Designing a nanobody against a VOC family protein

Our target is a VOC family protein from Tsukamurella: MAPPRFRQLVIDAADARRSAEFYRALLGLEYLPGDEPRDGAEDPGFIVLLGTDGRRLLGFQTVPAFARSTWPSMDVPQQLHLDFAARDDAELAEHHRRVLELGGTLVEDRLDDPEDPLRVYADLDGHPFCIFVAEQ

Our starting binder is a nanobody: EVQLVESGGGLVQAGGSLRLFCAASGFTLSNSYVAWLRQAPGKRREWVALILPGGSTEYADSVKDRFTISRDNAKNTVSLQMNSLKPEDTAIYFCAREDEYFSVLWGQGTQVTVSS

Predicted complex (target, then binder):
């Protein structure tokens, strides 16, 4: 019996297009053919980005009334989060500026932590994600 | 080596027709998700037509009723029949195929130019 095939991770969003554009711009990704932005037409409720290897990576599902994460508070805990790596400090700094420019917010800055230097952000829907320097 | 290769592009007067072909080598297109997209100079790439594994088709509103996507399993091709062409249809046309592991392979593109 063959196992189920991985297809994509799905992220809830108040507006799938808006969330997909945030991650597309931040990560330099492409849309699944057929999910590209539409002039004047209503967007679908589910939109997919491809990874740099050309495989489905992230899906975005419009959910009108989901509860935003309150992380680091446990009132509405995160269930999952994404980690992104920068190659060096200069790239990390550029990603910080880019996240803020795209409308993300800084939630926790641990860059001065000698053991585990990183920053935690929230995306447009409050989902936490981390960016840190990782060796190649 | 696996490839998709588009062909059938060219220069045509407005109101004319062209037929584009997307040919696969190294794999078969039967039961594949296949899309046609296009990109005009200075514009973002936009979706044109899809054919799903089961044979269902979908079209962008801008080409509906003028373009027809079809599959020819015997020739291992997918084609795009483009009728009633307009200058705004001028673009590089690409085919893309999603495999059973959800990986997308792109062709190199074929130029379509519609003169007024």
């Amino acid at each position: 019996m063959a196992p189920p095939r991985f297809r994509q991770l799905v992220i809830d969003a108040a507006d799938a297009r808006r969330s997909a554009e945030f991650y597309r711009a931040l990560l330099g990704l492409e849309y699944l053919p057929g999910d590209e932005p539409r002039d004047g037409a209503e967007d679908p409720g589910f939109i997919v980005l491809l990874g740099t290897d050309g495989r489905r990576l992230l899906g975005f599902q419009t959910v009108p009334a989901f509860a935003r994460s309150t992380w680091p508070s446990m009132d509405v805990p995160q269930q999952l989060h994404l980690d992104f790596a920068a190659r060096d400090d200069a790239e990390l700094a550029e990603h910080h500026r880019r996240v803020l420019e795209l409308g993300g917010t800084l939630v926790e800055d641990r860059l001065d932590d000698p053991e585990d230097p990183l920053r935690v952000y929230a995306d447009l829907d409050g989902h936490p994600f981390c960016i840190f320097v990782a060796e190649q | 080596e696996v490839q998709l290769v588009e062909s059938g592009g060219g220069l045509v007067q407005a109101g004319g027709s062209l037929r584009l072909f997307c040919a696969a080598s190294g794999f078969t297109l039967s039961n594949s998700y296949v899309a046609w997209l296009r990109q005009a100079p200075g514009k973002r790439r936009e979706w044109v037509a899809l054919i799903l594994p089961g044979g269902s088709t979908e079209y962008a509103d801008s080409v509906k009723d003028r373009f027809t996507i079809s599959r020819d399993n015997a020739k291992n091709t997918v084609s795009l029949q483009m009728n009633s062409l307009k200058p705004e249809d001028t673009a590089i046309y690409f085919c893309a195929r999603e495999d059973e592991y959800f990986s997308v392979l792109w062709g190199q593109g074929t130029q379509v130019t519609v003169s007024s």

The site is mostly loops, around target residues Arg5 to Arg7, Leu32 to Arg38 and Asp53 to Arg56, with Leu50 contributed by a strand. The binder's CDR3 loop lies along the target's arginines, while CDR1, CDR3 and framework residues gather around target Pro33. Numbering runs sequentially along each chain, not by an antibody scheme.

Every structure and binding outcome here is predicted by computer, not measured. Each design is made from the best one so far, the incumbent, and compared with it.

1. We begin with arginine in place of binder Tyr33, aspartate in place of Phe102 and isoleucine in place of Ser103. Tyr33 hydrogen-bonds to the backbone of target Pro33, Phe102 rests against target Arg5, Phe6, Arg7 and Arg56, and Ser103 grazes target Asp53 to Arg55. Should these mutations be made, recognition is predicted to deteriorate sharply. No reliable pose emerges, so we cannot say which contact gives way.

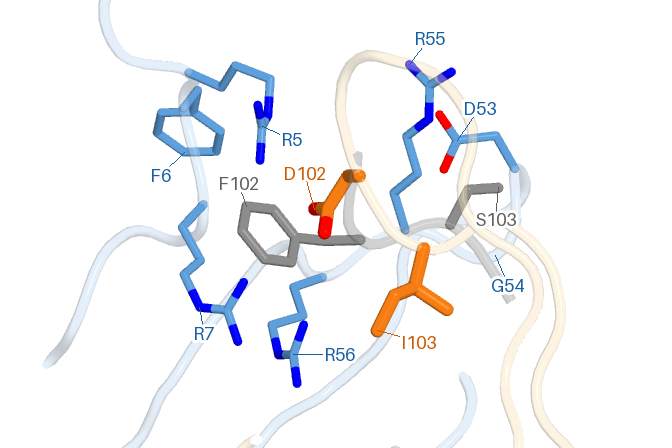
Aspartate in place of Phe102 and isoleucine in place of Ser103, with old side chains gray, new ones orange, and target residues, including Arg5, Phe6, Arg7 and Arg56, blue. Only one of the repeated predictions is pictured each time, with dashes for its possible hydrogen bonds; some don't hold up in repeat predictions, and the text doesn't count them.

2. Next, the binder takes glutamine in place of Glu98, tyrosine in place of Phe102 and methionine in place of Val104. Glu98 forms a salt bridge with target Arg56, Phe102 shares a backbone hydrogen bond with that arginine, and Val104 sits against target Pro33 and Leu50. Introducing these mutations greatly lowers predicted affinity. The pose is uncertain; lost charge pairing and crowding are both plausible causes.

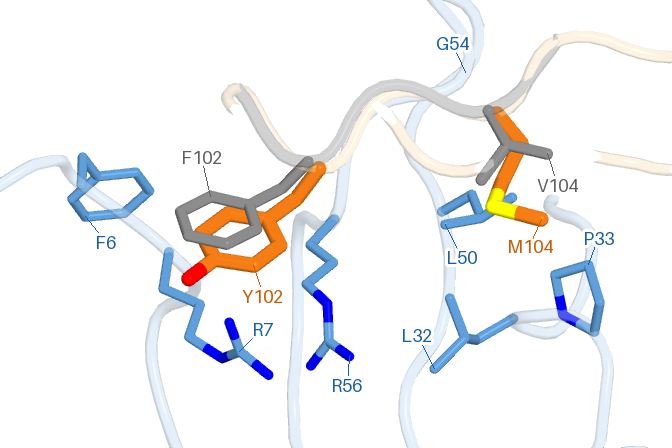
Tyrosine in place of Phe102 and methionine in place of Val104, overlaid on the earlier pose beside target Phe6, Pro33, Leu50 and Arg56.

3. Now consider threonine in place of binder Phe102, valine in place of Ser103 and proline in place of Val104. This stretch follows target Asp53 to Arg56, with Val104 hydrogen-bonded to target Gly54, backbone to backbone. Placed in the incumbent, the mutations shift modelled binding very unfavorably. There is no dependable pose, but proline lacks an amide hydrogen and could disrupt that pairing.

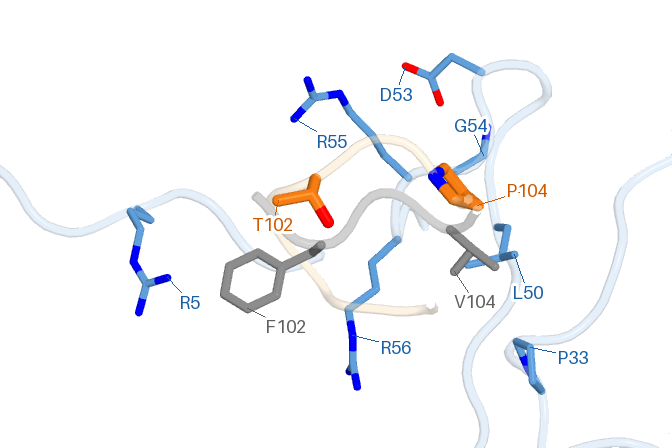
Threonine in place of Phe102 and proline in place of Val104, overlaid on the earlier pose near target Pro33, Gly54 and Arg56.

4. This design has phenylalanine in place of Tyr33, histidine in place of Phe102 and valine in place of Ser103. The originals meet, respectively, the target's Pro33 backbone, its patch around Phe6 and, lightly, its Gly54 loop. The variant's computed affinity is much decreased relative to the incumbent. Its placement is unresolved, though losing the tyrosine hydroxyl or making the ring at 102 more polar might contribute.

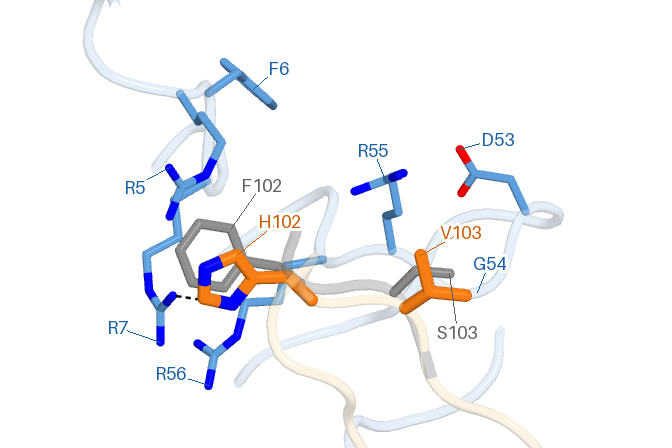
Histidine in place of Phe102 and valine in place of Ser103, with target Arg5 to Arg7 and Asp53 to Arg56.

5. Here we have alanine in place of Ser32, a CDR1 residue with no lasting target contact. Under this mutation, predicted affinity hardly moves, and the starting design remains the incumbent. Alanine makes no regular contact either, which probably explains the indifference. Binder Leu50 comes to rest on target Gly34, without evident benefit.

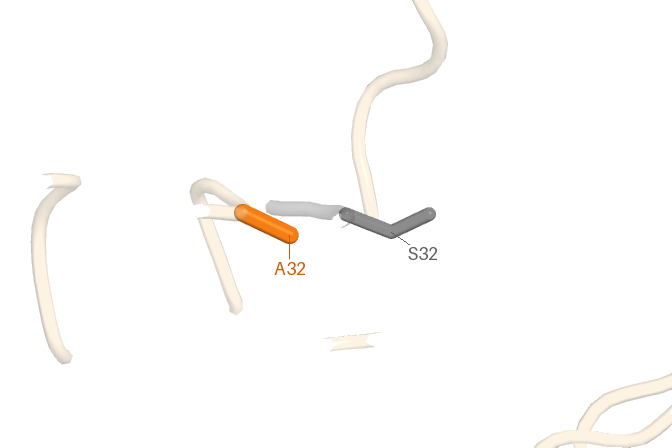
Alanine in place of Ser32, with no target residue near enough to draw.

6. Now take arginine in place of Tyr33, the CDR1 residue that hydrogen-bonds to the backbone of target Pro33. With this mutation, predicted binding is far stronger, and the design becomes the incumbent. Arginine keeps that hydrogen bond, lies against target Leu32 and forms a salt bridge with target Asp35. Elsewhere, binder Trp47 meets target Glu36, binder Glu58 pairs with target Arg38, and binder Asp61 bonds to the backbone of target Ala41, while binder Leu37 leaves target Pro33. A long, positive hydrogen-bond donor seems to suit this acidic loop, despite the like charge of target Arg56 nearby. The same mutation was in design 1, where its companions probably masked the benefit.

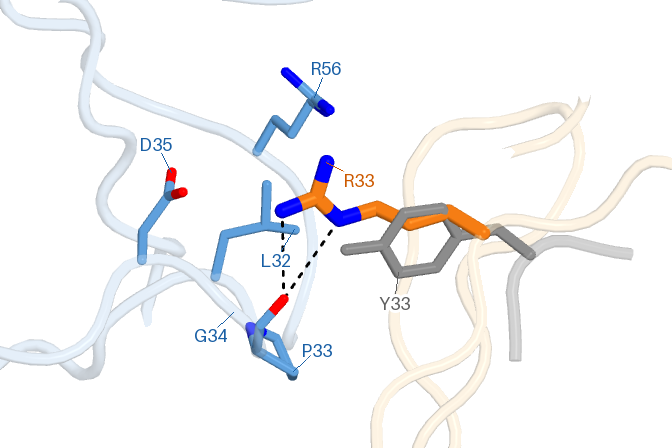
Arginine in place of Tyr33, beside target Leu32, Pro33, Asp35 and Arg56.

7. We turn to valine in place of binder Phe102, whose ring lies against target Arg5, Phe6, Arg7 and Arg56. Should this mutation be made, recognition is expected to deteriorate, so phenylalanine stays. Valine only brushes target Arg55, and the backbone bond to Arg56 disappears. Its neighbors adjust, with binder Glu100 pairing with target Arg7 and binder Glu98 moving its packing from target Arg56 to Leu32. Apparently none of this replaces a well-fitted ring.

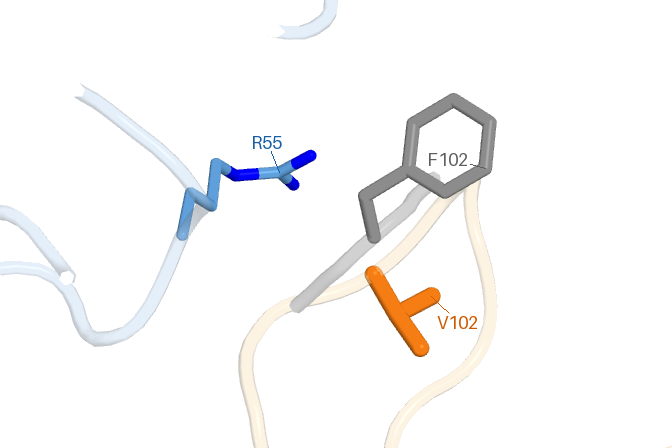
Valine in place of Phe102 near target Arg55, with the old binder overlaid on the new pose.

8. This design carries lysine in place of Leu52, glutamine in place of Tyr101 and threonine in place of Ser103. Leu52, in CDR2, has no persistent contact, Tyr101 makes a backbone hydrogen bond to target Arg55, and Ser103 skims the same loop. Introducing these mutations raises predicted affinity, and all three are carried forward. Thr103 hydrogen-bonds to target Arg55, Gln101 merely grazes it, and Lys52 stays unengaged. Binder Glu98 also gains packing against target Leu32. The threonine bond is a plausible reason, but no design isolates it.

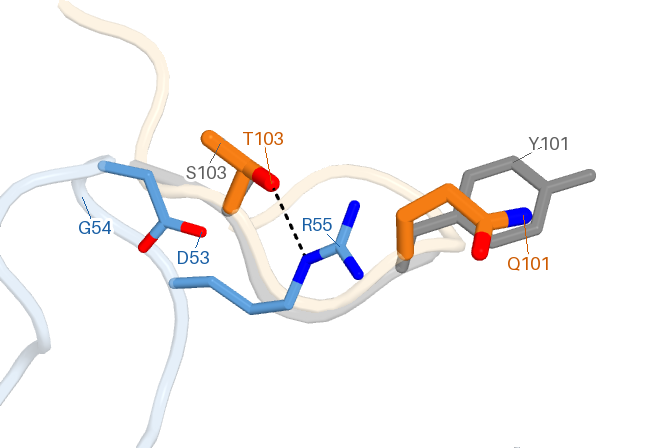
Threonine in place of Ser103 and glutamine in place of Tyr101, beside target Asp53, Gly54 and Arg55.

9. Next come tryptophan in place of binder Arg33, tyrosine in place of Gln101 and aspartate in place of Phe102. Arg33 pairs with target Asp35, Gln101 brushes target Arg55, and Phe102 covers the patch around target Phe6. In the incumbent, these mutations shift computed binding steeply downward. No trustworthy pose results; giving up both a salt bridge and the ring's packing is a likely cause.

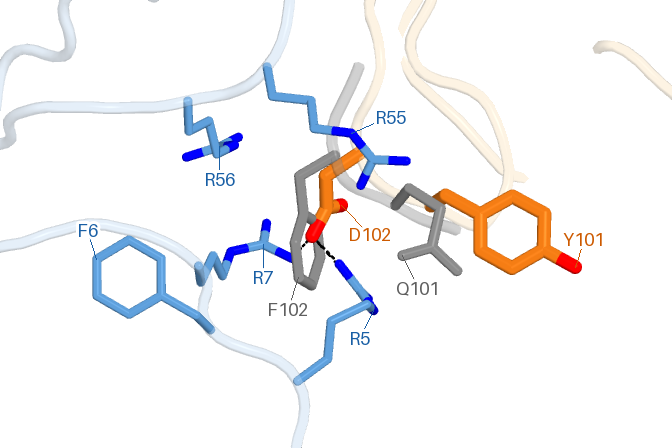
Aspartate in place of Phe102 and tyrosine in place of Gln101, with target Arg5 to Arg7, Arg55 and Arg56.

10. Consider aspartate in place of binder Glu58, aspartate in place of Phe102 and valine in place of Thr103. The originals engage the target at Arg38, the Phe6 patch and Arg55, respectively. This variant's predicted affinity falls far below the incumbent's. Asp58 loses the salt bridge, Asp102 and Val103 make only glancing contacts, and binder Glu100 loses its backbone bond to target Arg5. Even among arginines, negative charge at 102 appears to be no substitute for packing.

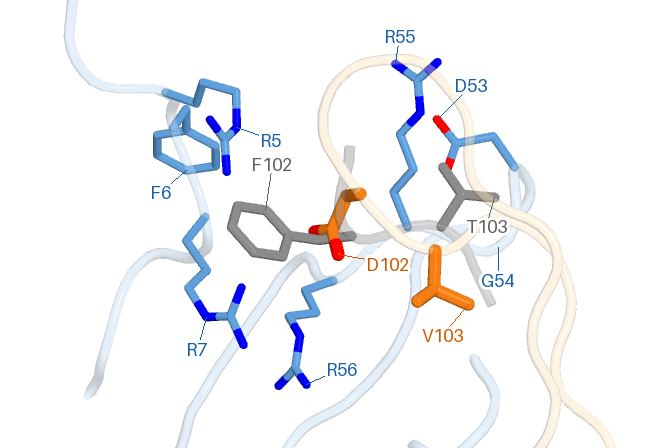
Aspartate in place of Phe102 and valine in place of Thr103, near target Arg5, Arg7, Arg55 and Arg56.

11. Now the binder takes tryptophan in place of Arg33, glutamate in place of its own Leu50 and tryptophan in place of Glu98. Arg33 and Glu98 form salt bridges with target Asp35 and Arg56, while Leu50 lightly touches target Pro33 and Gly34. Under these mutations, modelled affinity moves far downward. The pose is unsettled, but two bulky rings could crowd the interface as well as remove its charge pairs.

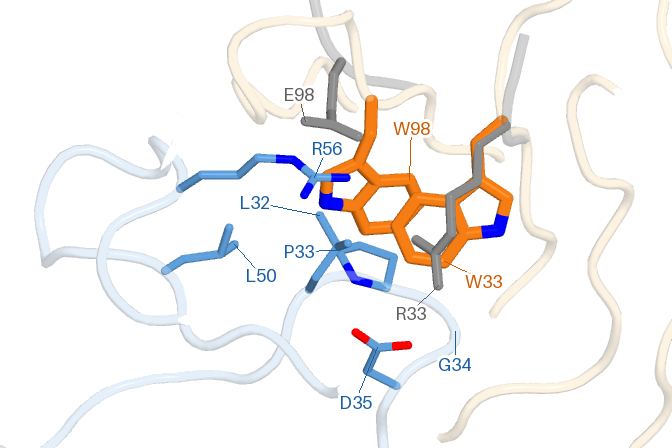
Tryptophans in place of Arg33 and Glu98, overlaid on the earlier pose near target Leu32, Asp35 and Arg56.

12. In CDR1, we have phenylalanine in place of Leu29, threonine in place of Ser30 and proline in place of Ser32. None of the originals touches the target consistently. With these mutations, predicted binding is stronger, and this design becomes the incumbent. The new residues make no lasting contact either, so contacts do not explain the gain. Perhaps the loop carrying Arg33 is held more steadily, but that is conjecture.

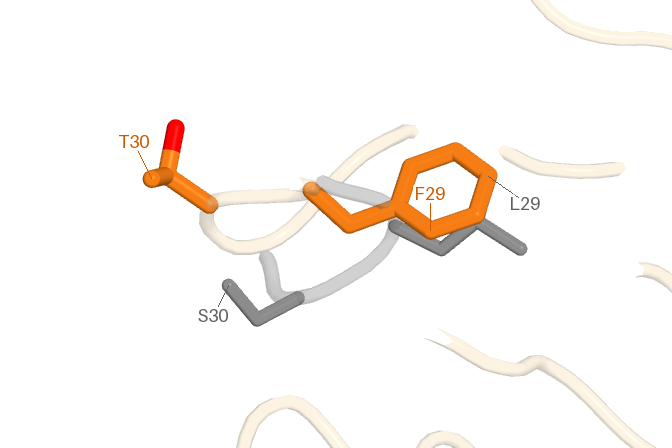
Phenylalanine in place of Leu29 and threonine in place of Ser30, with no target residue close enough to show.

13. Take tyrosine in place of binder Glu98, which lies against target Leu32 and forms a salt bridge with target Arg56. Should this mutation be made, predicted recognition deteriorates severely. Tyrosine touches target Leu32, Pro33, Leu50 and Arg56, but the salt bridge is gone and the pose shifts. Binder Arg44 picks up target Glu21, while binder Glu100 loses target Arg5 and Phe102 lets go of target Arg5 and Phe6. The added bulk seems to buy local packing at the expense of the rest of CDR3.

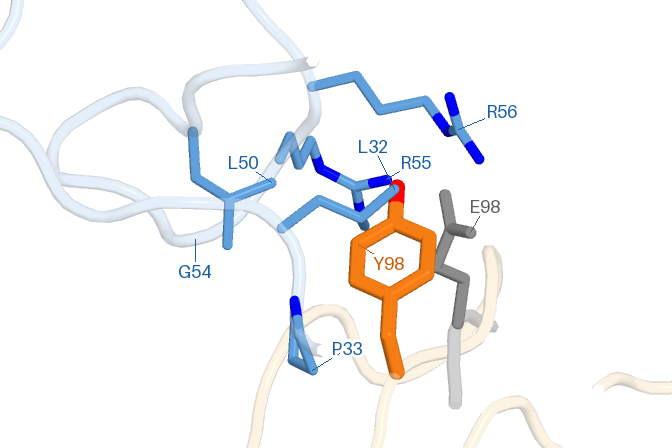
Tyrosine in place of Glu98, among target Leu32, Pro33, Leu50 and Arg56.

14. This design has tyrosine in place of Arg33, isoleucine in place of Phe102 and alanine in place of Val104. On the target, Arg33 reaches Asp35, Phe102 covers the Phe6 patch, and Val104 contacts Pro33 and Leu50. Placed in the incumbent, the mutations shift predicted binding very unfavorably, leaving no convincing pose. Designs 6 and 7 suggest costs at 33 and 102; alanine's share is unknown.

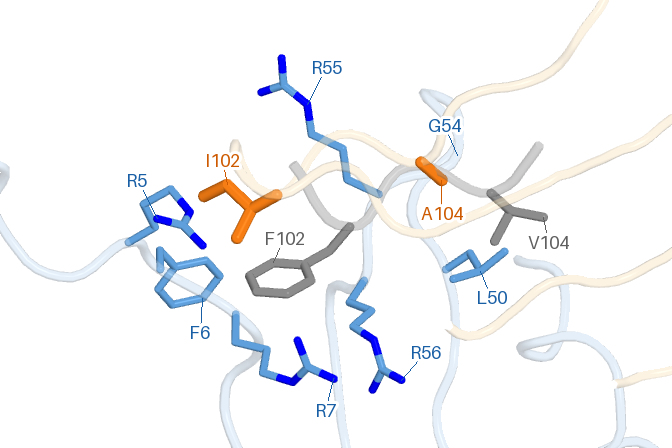
Isoleucine in place of Phe102 and alanine in place of Val104, near target Phe6, Leu50, Gly54 and Arg56.

15. Here are aspartate in place of binder Glu58, phenylalanine in place of Glu98 and glutamate in place of Phe102. The original glutamates pair with target Arg38 and Arg56, and Phe102 also leans on Arg56. The variant's computed affinity is greatly decreased. Without a reliable pose, we can only infer that the acid at 98 and the ring at 102 may not be interchangeable.

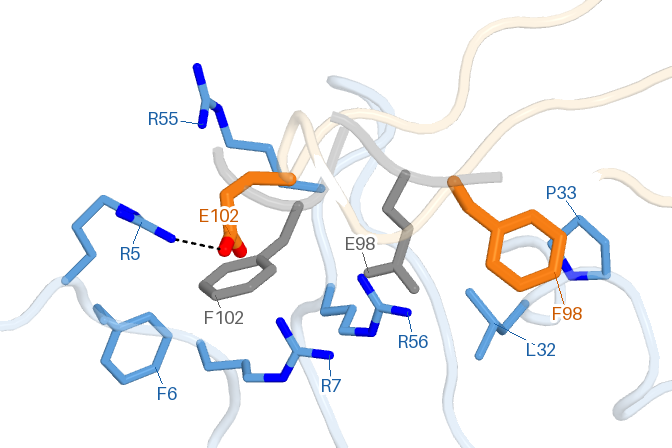
Glutamate in place of Phe102 and phenylalanine in place of Glu98, with target Arg5 to Arg7, Leu32 and Arg56.

16. Now consider tryptophan in place of binder Arg33, tyrosine in place of Glu58 and aspartate in place of Thr103. The originals bond to target Asp35, Arg38 and Arg55, respectively. This variant's predicted affinity is far below the incumbent's. Its placement is uncertain, but removing salt bridges may be costly even when Phe102 is retained.

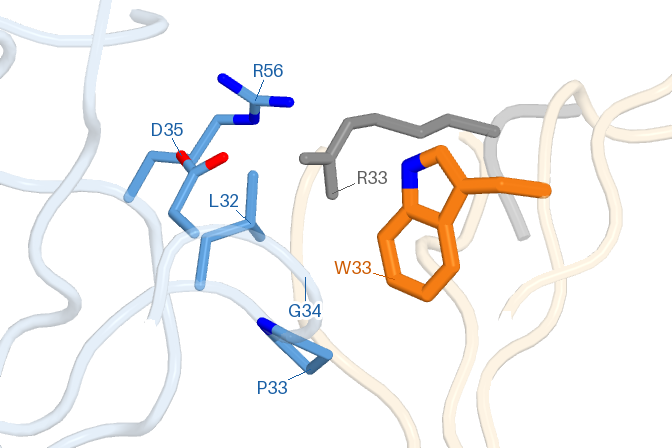
Tryptophan in place of Arg33, beside target Leu32 to Asp35 and Arg56.

The best overall is design 12, which carries the new residues Phe29, Thr30, Pro32, Arg33, Lys52, Gln101 and Thr103. Its interface is modelled with confidence, and its predicted binding is far stronger than the starting binder's.

Here is its sequence: EVQLVESGGGLVQAGGSLRLFCAASGFTFTNPRVAWLRQAPGKRREWVALIKPGGSTEYADSVKDRFTISRDNAKNTVSLQMNSLKPEDTAIYFCAREDEQFTVLWGQGTQVTVSS

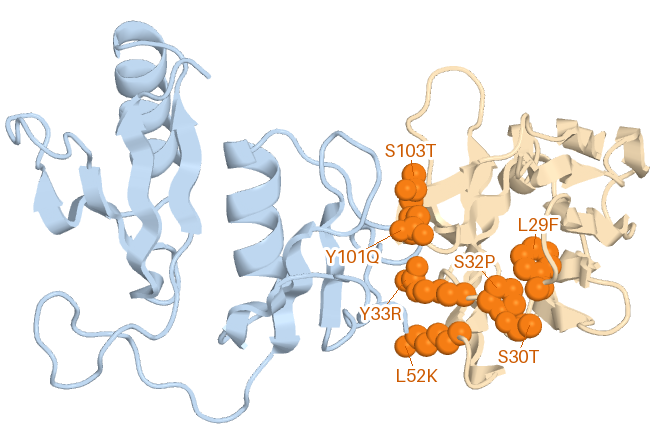
The whole final complex, with the target pale blue, the binder pale orange and side chains that differ from the start as orange spheres.

So what does this target want? The predictions favor arginine at binder position 33, reaching target Asp35 while holding the backbone of Pro33; it is the only gain traced to a single mutation. They favor phenylalanine at 102, against target Arg5 to Arg7 and Arg56, and glutamate at 98, paired with Arg56. Single mutations support both choices.

With less certainty, since these positions change only in groups, they favor glutamate at 58 facing target Arg38, threonine at 103 bonding to target Arg55, and valine at 104 against target Pro33 and Leu50. The CDR1 combination of Phe29, Thr30 and Pro32 is favored too, though it makes no steady contact. Binder Trp47 and Trp106 supply packing along the target's Pro33 loop but are never varied.

The predictions disfavor aromatic bulk at 98 and every design that replaces Phe102 or puts tryptophan at 33, although most of those carry other mutations. Above all, they suggest that we avoid trading a well-packed ring for an acid simply because the target is rich in arginine.